# What an antibody needs to hold a DUF1330 domain-containing protein

## The two sequences and the site

What is being bound? The target is a DUF1330 domain-containing protein from a Gammaproteobacteria bacterium, and the sequence shown may be one domain of it.

Target sequence: MSILLVAIMQVKDGEKLAEYRKVVGPMVRARGGELVVKAKKQEDLKGISDDGDLLIFRFADEATFRSWWDSPEYAELIPLRDAGSSGVFTLYTE

What is doing the binding? It is an antibody Fv, a heavy-chain and a light-chain variable domain, with residues numbered sequentially along each chain.

Starting heavy-chain and light-chain sequences: VH: QVQLVQSGAEVKKTGSSVKVSCKASGYNFNDLVIHWVRQAPGQALEWMGHFNVFLSITKYNDKFKGRVTLTVDRSMSTAYMELSSLRSEDTAMYYCKTDVLRKEYWGQGTMVTVSS VL: DIVMTQSPDSLAVSLGERATINCKSSQSLYSSEDEADALTWYQQKPGQPPKLLIYWADSRASGVPDRFSGSGSGTDFTLTISSLQAEDVAVYYCQNFTEQSYTFGQGTKVEIK

In silico complex, binder last:
Amino acid sequence: MSILLVAIMQVKDGEKLAEYRKVVGPMVRARGGELVVKAKKQEDLKGISDDGDLLIFRFADEATFRSWWDSPEYAELIPLRDAGSSGVFTLYTE
Amino acid sequence: QVQLVQSGAEVKKTGSSVKVSCKASGYNFNDLVIHWVRQAPGQALEWMGHFNVFLSITKYNDKFKGRVTLTVDRSMSTAYMELSSLRSEDTAMYYCKTDVLRKEYWGQGTMVTVSS
Amino acid sequence: DIVMTQSPDSLAVSLGERATINCKSSQSLYSSEDEADALTWYQQKPGQPPKLLIYWADSRASGVPDRFSGSGSGTDFTLTISSLQAEDVAVYYCQNFTEQSYTFGQGTKVEIK
């Protein structure tokens, strides 16, 4: 079953976030992960959601997602991610 | 620390084949993408192809169409590059490389000399 | 295939002075997904494998001194060594790493004047 990682991210430090993305993009692609949506929030139609950029990545299955997400090399990037951005990451099954 | 160790130098005749090995250590081999790059004496670097070990997917430089075969042995954490139908122009230093966390790791190189 | 052309083929620079190497691609290297240009700079000393200096056109690799910087976008890129040191004598290569192409420039030899 395909796995969707849904991220809503706010920029805290644009240079650090750009550095993070330049490393993470190739990591995700090397495991077959695919950026399927990149969008900006337009407006809330009902309720209030966080502002930020919407990113959705698809992975073939949870094991593939975990091979990246739980990896030691991704863990080393978390301080850079959190210095460059804030936000919410949510996992969905398709 | 990631380390790539390649097989020793080879002297081959035109028309034969060569198979170069690249043994990886210090990292999970199944998470690597192994690239092969060659350099003829005094010449520029030339990308030959890569093997994505995680996905078991290869990509080749079209220049080498059908002459290059990339394989891996996961139990030995080793990648292989085989070049067939050798020509004198294939005389070069052959490198494997990979990258982990903003660092690149290169093998020491394997000199392949092709003579008639 | 994307053709990568470097200039000059060689240059001689006095110690402590600025060295500038240009790289031009036959097609844009910009990746909209990564919001960056898929260009890498390498340093190669005699008898050694290449060493990564800059990735994504302007991001310095780990352990690379800050006298090395990359700039440019699209089809035109520059590697700058702000204050040349003796250990910087080498051949420098640019490489695109678009998913369709991984071609290298022909190299630029940097020497002490």
């Amino acid at each position: 079953m395909s796995i969707l990682l849904v991220a809503i991210m706010q920029v805290k430090d644009g240079e650090k976030l750009a550095e993070y993305r330049k490393v993470v993009g190739p990591m995700v692609r090397a495991r077959g992960g695919e950026l399927v949506v990149k969008a900006k929030k337009q407006e809330d139609l009902k309720g209030i959601s966080d502002d930020g950029d919407l990113l959705i990545f698809r992975f073939a299955d949870e094991a593939t997602f975990r091979s990246w997400w739980d990896s030691p090399e991704y863990a080393e990037l978390i301080p850079l991610r959190d210095a460059g951005s804030s936000g919410v990451f949510t996992l969905y099954t398709e | 620390q990631v380390q790539l160790v390649q097989s020793g130098a080879e002297v081959k005749k035109t028309g034969s084949s060569v198979k170069v090995s690249c043994k990886a250590s210090g990292y999970n081999f199944n998470d690597l993408v192994i690239h092969w790059v060659r350099q003829a004496p005094g010449q520029a670097l030339e990308w030959m192809g890569h093997f994505n070990v995680f996905l078991s997917i290869t990509k080749y430089n079209d220049k080498f169409k059908g002459r290059v075969t990339l394989t891996v042995d996961r139990s030995m954490s080793t990648a292989y590059m085989e070049l067939s139908s050798l020509r004198s122009e294939d005389t070069a230093m052959y490198y494997c490389k990979t990258d982990v966390l903003r660092k690149e790791y290169w093998g020491q190189g394997t000199m392949v000399t092709v003579s008639s | 295939d994307i053709v990568m052309t470097q200039s000059p083929d060689s240059l001689a620079v006095s110690l402590g002075e600025r060295a500038t190497i240009n790289c031009k691609s036959s097609q844009s290297l910009y990746s909209s997904e990564d919001e960056a240009d898929a260009l890498t700079w390498y340093q190669q000393k005699p008898g050694q494998p290449p060493k990564l200096l800059i990735y994504w056109a302007d991001s310095r690799a780990s352990g690379v001194p800050d006298r090395f910087s990359g700039s440019g976008s699209g089809t035109d890129f520059t590697l700058t060594i702000s204050s040349l040191q003796a250990e910087d004598v080498a051949v420098y290569y640019c490489q695109n790493f678009t998913e369709q192409s991984y071609t290298f420039g022909q190299g630029t030899k940097v020497e002490i004047k």

Where do the two meet? The light chain mostly faces a basic patch on the target: Arg21, Lys22, Arg29 and Lys38. Its acidic residues Glu33, Asp34, Glu35 and Asp58 form salt bridges there. The heavy chain covers mixed ground, including target Ala30, Arg31, Gly32, Thr64 and Ser67, the acidic residues Glu73 and Glu76, and the nonpolar Val23 and Leu77.

How firm is all this? The structures and binding effects described here are plausible, but they are computed, not measured. Each step tests one mutation against the parent sequence, meaning the best design reached so far.

## Light-chain loops against the basic patch

What happens if light-chain Asp58, in the second loop, becomes tyrosine? In the parent sequence, Asp58 makes a salt bridge with target Lys22, and Asp58Tyr swaps that small acid for a large, neutral aromatic.

The mutation is predicted to be strongly deleterious, so Asp58 stays. The model finds no placement of the variant that can be trusted, so no new contacts can be described. The likely problem is the loss of a negative charge opposite a lysine.

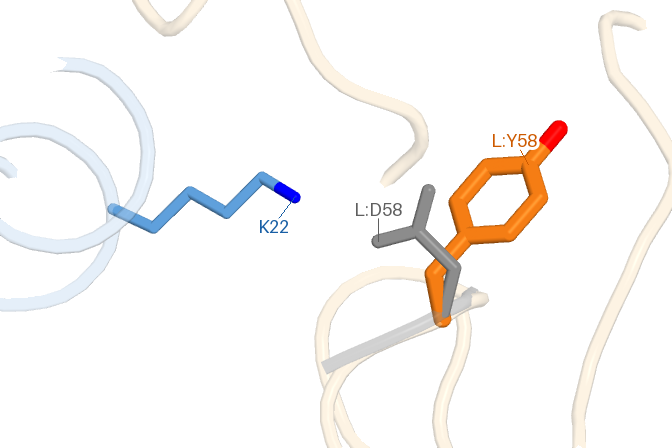
Light-chain Asp58Tyr beside target Lys22, with the old side chain in gray, the new one in orange and the target residue in blue. These views use one predicted model apiece and draw its polar contacts as dashes; a bond that most other predictions lack is treated as absent in the text.

Does light-chain Asp34, in the first loop, need its charge, or only its shape? Asp34 forms a salt bridge with target Arg29. Asp34Asn keeps nearly the same size but removes the charge.

A large predicted loss follows, and the parent sequence is unchanged. Again the variant has no reliable modelled position. Because the two side chains are so similar in size, the missing charge is the most plausible reason.

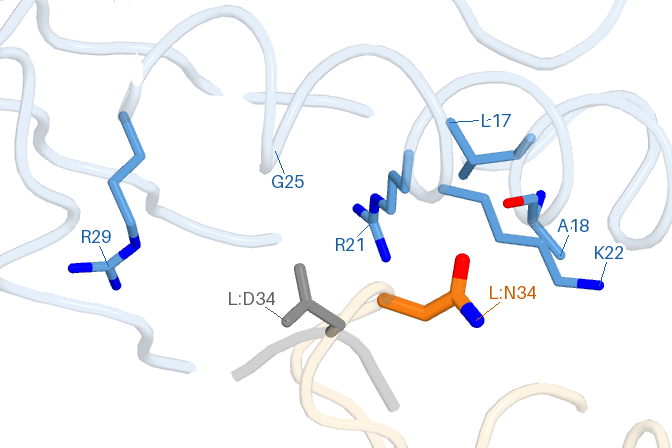
Light-chain Asp34Asn with nearby target residues, including Arg21 and Arg29.

## The first and second heavy-chain loops

Heavy-chain Asp31, in the first loop, has neighbors of both charges: it makes a salt bridge with target Arg31 but also lies close to the like-charged target Glu73. What does the neutral mutation Asp31Thr do?

Predicted binding is improved, and Thr31 is carried forward into the parent sequence. Thr31 now packs against target Arg31. Elsewhere, heavy-chain Leu55 loses its packing on target Arg31, and heavy-chain Leu101 loses its packing on target Glu76. The gain may come from removing the repulsion between Asp31 and Glu73, which would then outweigh the lost salt bridge.

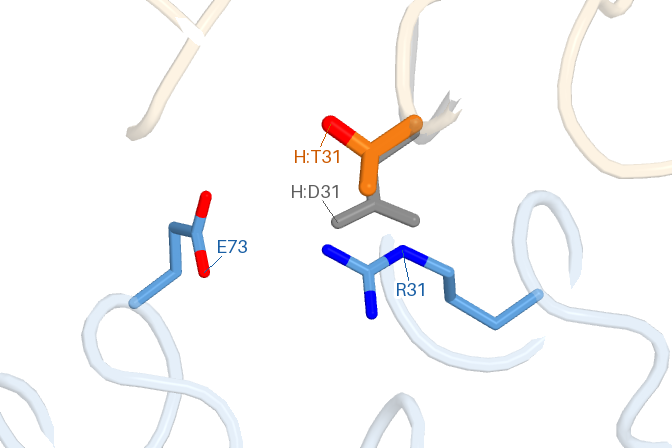
Heavy-chain Asp31Thr beside target Arg31 and Glu73.

Could a small polar side chain replace heavy-chain Phe54 in the second loop? Phe54 packs on target Arg31 and Ser67, and Phe54Asn exchanges its aromatic ring for a compact amide.

The change is expected to reduce affinity greatly, and Phe54 is kept. Asn54 still packs on target Arg31, but the contact with Ser67 is gone. A smaller, more polar side chain probably buries less surface here.

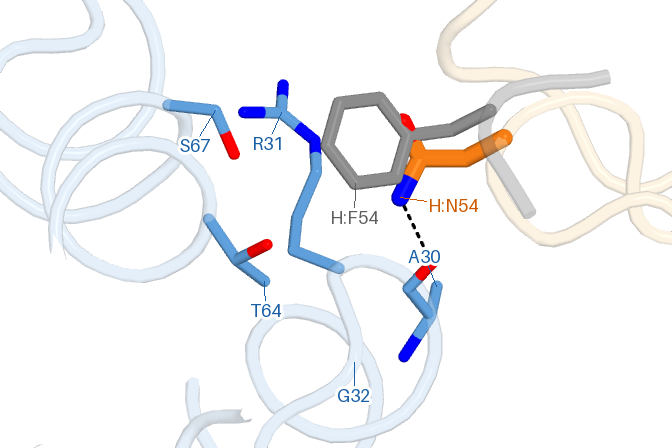
Heavy-chain Phe54Asn among target residues including Arg31 and Ser67.

## The first loops and the light-chain framework

Light-chain Ser32, in the first loop, reaches target Lys38 through a hydrogen bond made by its own backbone. With a lysine so close, does the acidic mutation Ser32Asp add anything?

It is predicted to be neutral, and the parent sequence keeps Ser32. Asp32 makes the same backbone hydrogen bond to target Lys38, and no salt bridge appears. That fits a position whose main contact does not depend on its side chain.

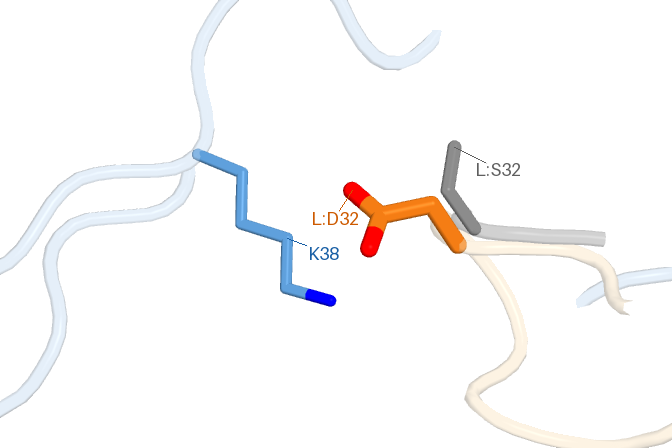
Light-chain Ser32Asp beside target Lys38.

Is there room for a slightly larger nonpolar residue at heavy-chain position 33, in the first loop? Val33 makes only a marginal contact with target Ala30, and Val33Leu lengthens the side chain.

Predicted binding is essentially unchanged, and Val33 remains. Leu33 has no lasting contact with the target, while heavy-chain Leu101 regains packing on target Glu76. With so little contact to begin with, a small effect is unsurprising.

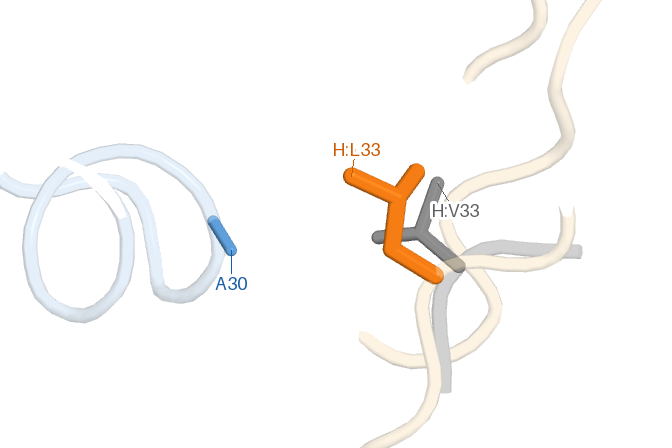
Heavy-chain Val33Leu beside target Ala30.

Light-chain Tyr55 belongs to the framework rather than to a binding loop, and in the parent sequence it only grazes target Val23. Does it matter if Tyr55Ile replaces the aromatic ring with a branched aliphatic chain?

The mutation is predicted to be harmful, so Tyr55 stays. Ile55 keeps no steady contact with the target, although heavy-chain Leu101 again packs on target Glu76. Losing so slight a contact does not fully explain the result, and the cause remains open.

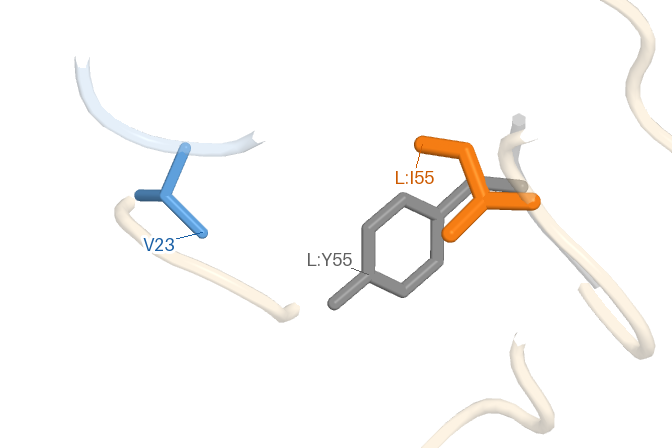
Light-chain Tyr55Ile beside target Val23.

## The third and second heavy-chain loops

Can a residue that does not touch the target still influence binding? Heavy-chain Val100, in the third loop, has no steady target contact, and Val100Ile adds just one carbon.

This step brings a predicted gain, and Ile100 joins Thr31 in the parent sequence. Ile100 makes no steady contact either. The one recorded difference is that its neighbor, heavy-chain Leu101, packs on target Glu76. An indirect effect through the loop is possible, but the contacts do not establish it.

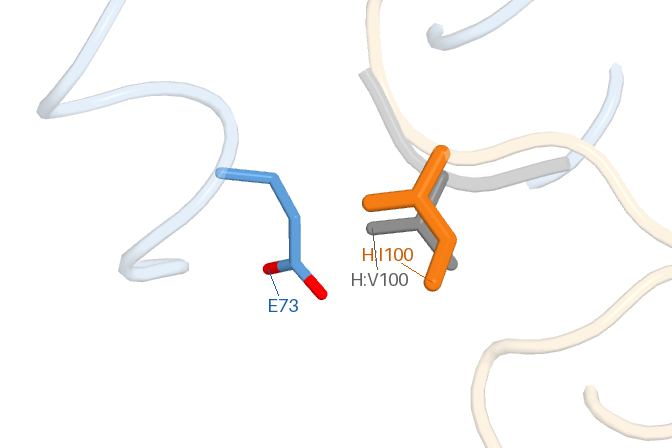
Heavy-chain Val100Ile with target Glu73 nearby.

How does the second heavy-chain loop respond to a proline? Leu55 packs on target Gly32, and Leu55Pro puts a more rigid residue in its place.

Predicted binding is reduced, and Leu55 is retained. Pro55 packs on target Arg31 instead. There are also new contacts: heavy-chain Val33 packs on target Ala30, and light-chain Glu99 forms a salt bridge with target Arg29. Against these, heavy-chain Phe54 loses its packing on target Arg31. Proline's rigidity may disturb this loop, at a cost the new contacts do not repay.

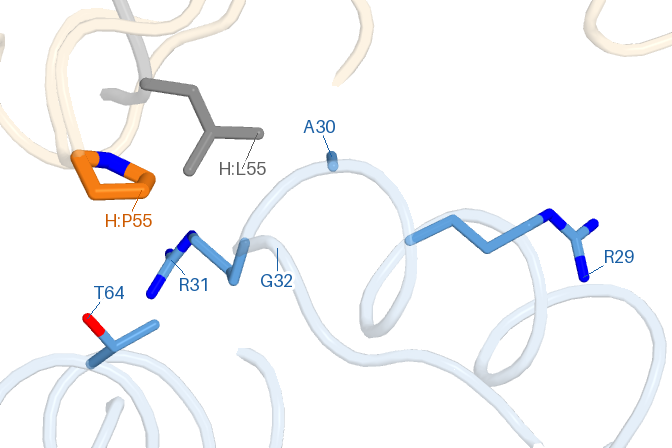
Heavy-chain Leu55Pro among target residues including Arg31 and Gly32.

## The first light-chain loop

Would more bulk help at light-chain position 36? Ala36 has only a faint contact with target Lys22, and Ala36Val offers a larger nonpolar surface.

The mutation is predicted to be deleterious, and Ala36 stays. This happens even though Val36 packs on target Lys22 and light-chain Glu33 gains a backbone hydrogen bond to target Lys38. The listed contacts therefore do not explain the loss; the added bulk may carry a cost they do not show.

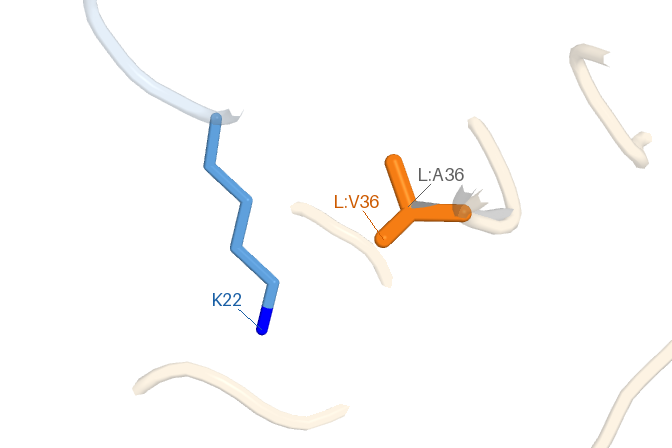
Light-chain Ala36Val beside target Lys22.

If light-chain Asp34 gives up its salt bridge with target Arg29, can a large side chain make up for it with other contacts? Asp34Tyr puts that to the test.

A severe predicted loss results, and Asp34 is kept. Yet Tyr34 is well connected: its side chain hydrogen-bonds to the backbone of target Gly25 and to target Arg29, and it packs on target Gly25 and Pro26. Light-chain Glu33 gains a backbone hydrogen bond to target Lys38, and light-chain Glu99 a salt bridge with target Arg29. Meanwhile, heavy-chain Leu101 loses packing on target Glu76, and light-chain Trp56 loses packing on target Pro26. As with asparagine, the likeliest reason is that the acid at position 34 is missing.

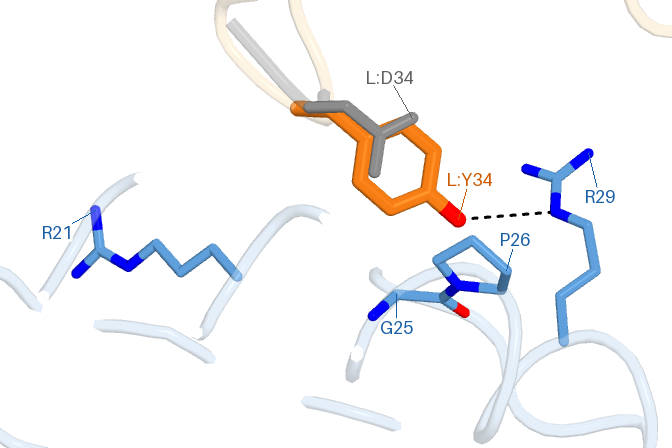
Light-chain Asp34Tyr among target residues including Gly25, Pro26 and Arg29.

## The third heavy-chain loop

Heavy-chain Arg102 forms a salt bridge with target Glu19 and packs on target Val23. What follows when Arg102Trp trades the charge for a broad aromatic side chain?

The mutation is predicted to be beneficial, and Trp102 enters the parent sequence alongside Thr31 and Ile100. Its side chain hydrogen-bonds to the backbone of target Lys22 and packs on target Val23 and Pro26. Heavy-chain Leu101 changes partners, leaving target Glu73, Glu76 and Leu77 for target Val23 and Met27. A large aromatic surface probably suits this partly nonpolar area better than arginine does.

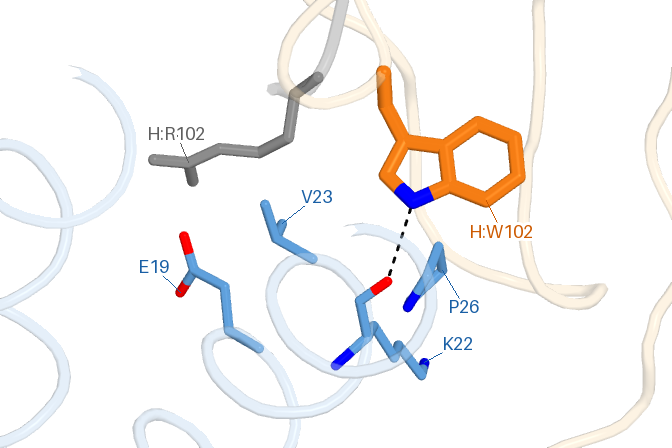
Heavy-chain Arg102Trp among target residues including Glu19, Lys22, Val23 and Pro26.

Is any sizable nonpolar side chain good enough at heavy-chain position 102? Trp102 now hydrogen-bonds to the backbone of target Lys22 and packs on target Val23 and Pro26. Trp102Met keeps the nonpolar character but not the aromatic ring.

The outcome is a predicted loss, and Trp102 stays. Met102 packs only on target Val23. Heavy-chain Leu101 returns to target Glu73, Glu76 and Leu77 and gives up Val23. Methionine, with no ring and no hydrogen bond of this kind, probably covers the site less well.

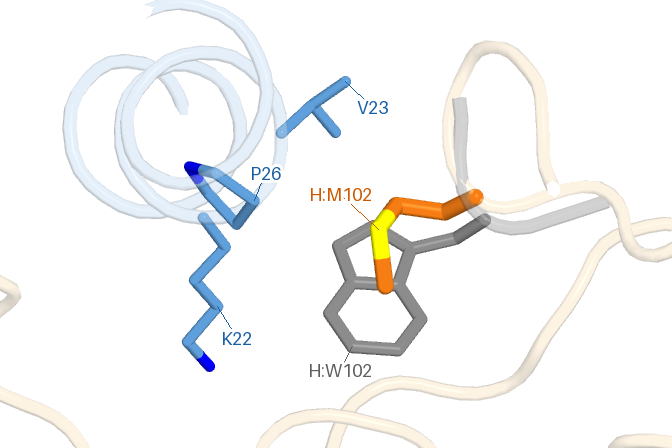
Heavy-chain Trp102Met beside target Lys22, Val23 and Pro26.

Would a positive charge be accepted next door, at heavy-chain position 101? Leu101 packs on target Val23 and Met27, though target Glu73 is also in the vicinity. Leu101Arg tests the idea.

It is predicted to be highly deleterious, and Leu101 remains. The variant cannot be placed with confidence, so its contacts are unknown. A charged side chain is probably a poor match for the nonpolar surface that leucine covers.

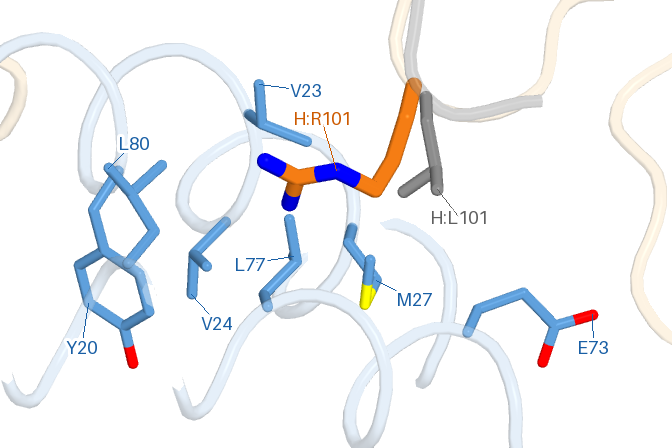
Heavy-chain Leu101Arg, laid onto the earlier design's pose, near target residues including Val23, Met27 and Glu73.

## The second heavy-chain loop and the first light-chain loop

Heavy-chain Asn52 uses its side chain to hydrogen-bond to the backbone of target Ala30. Can the aromatic bulk of Asn52Phe take over that role?

The mutation is expected to reduce affinity sharply, and Asn52 is kept. No dependable pose emerges for the variant. Phenylalanine's side chain cannot form the hydrogen bond that asparagine makes, which is a sufficient reason to suspect it.

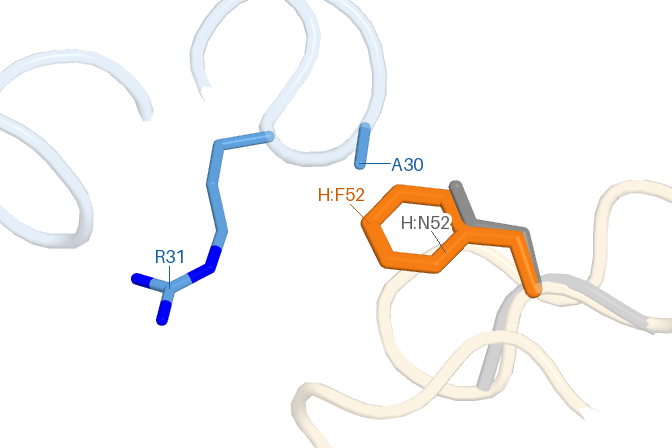
Heavy-chain Asn52Phe, laid onto the earlier design's pose, beside target Ala30 and Arg31.

Does the verdict on light-chain Asp34Asn depend on the rest of the antibody? The parent sequence now carries Thr31, Ile100 and Trp102 in its heavy chain, while Asp34 still makes its salt bridge with target Arg29. The same mutation is tried again in this new setting.

It is once more predicted to be very harmful, and Asp34 stays. The model again gives no trustworthy position for Asn34. The heavy-chain changes evidently do not compensate for what is lost, most likely the negative charge.

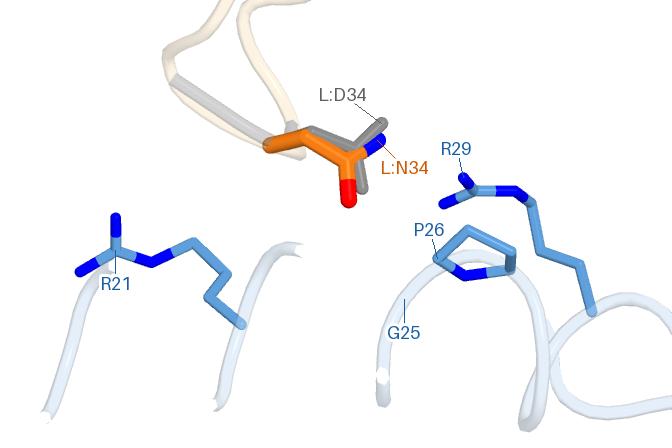
Light-chain Asp34Asn, laid onto the earlier design's pose, among target residues including Arg21 and Arg29.

## The final sequence

Which design stands at the end? It is the starting antibody with three heavy-chain mutations, Asp31Thr + Val100Ile + Arg102Trp, and an unchanged light chain. Its predicted gain over the start is large, and its interface is modelled with confidence.

Final heavy-chain and light-chain sequences: VH: QVQLVQSGAEVKKTGSSVKVSCKASGYNFNTLVIHWVRQAPGQALEWMGHFNVFLSITKYNDKFKGRVTLTVDRSMSTAYMELSSLRSEDTAMYYCKTDILWKEYWGQGTMVTVSS VL: DIVMTQSPDSLAVSLGERATINCKSSQSLYSSEDEADALTWYQQKPGQPPKLLIYWADSRASGVPDRFSGSGSGTDFTLTISSLQAEDVAVYYCQNFTEQSYTFGQGTKVEIK

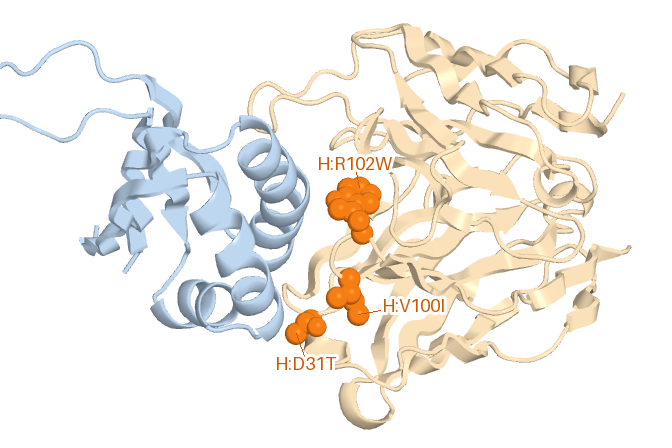
The whole final complex, with the target in pale blue, the binder in pale orange and the side chains that differ from the start as orange spheres.

## What this target wants from a binder

What does the basic patch ask for? The predictions favor acidic side chains on the light chain. Asp34, facing target Arg29, is the clearest case, since neither asparagine nor tyrosine replaces it. Asp58, facing target Lys22, looks similar, though only tyrosine is tried there. Glu33 and Glu35 also make salt bridges with this patch, but neither is tested. An extra acid is not automatically useful: at light-chain position 32, aspartate merely equals serine.

What belongs on the heavy-chain side? The predictions favor Phe54 over asparagine, Leu55 over proline, and leucine over arginine at position 101. At position 102, tryptophan is preferred to both arginine and methionine. Asn52 appears valuable for its side-chain hydrogen bond to the backbone of target Ala30, and phenylalanine fails to replace it. At position 31, near target Glu73, neutral threonine is favored over aspartate.

Where is the advice weaker? Isoleucine is favored over valine at heavy-chain position 100, and tyrosine over isoleucine at light-chain position 55, but the contacts explain neither well. Heavy-chain position 33 accepts valine or leucine about equally.

What should be avoided? The predictions speak against neutralizing the acids that face target Lys22 and Arg29, placing arginine at heavy-chain position 101, and adding bulk at light-chain position 36. They also warn against judging a mutation by its number of contacts, because Asp34Tyr and Ala36Val both gain some and are still predicted to bind less well.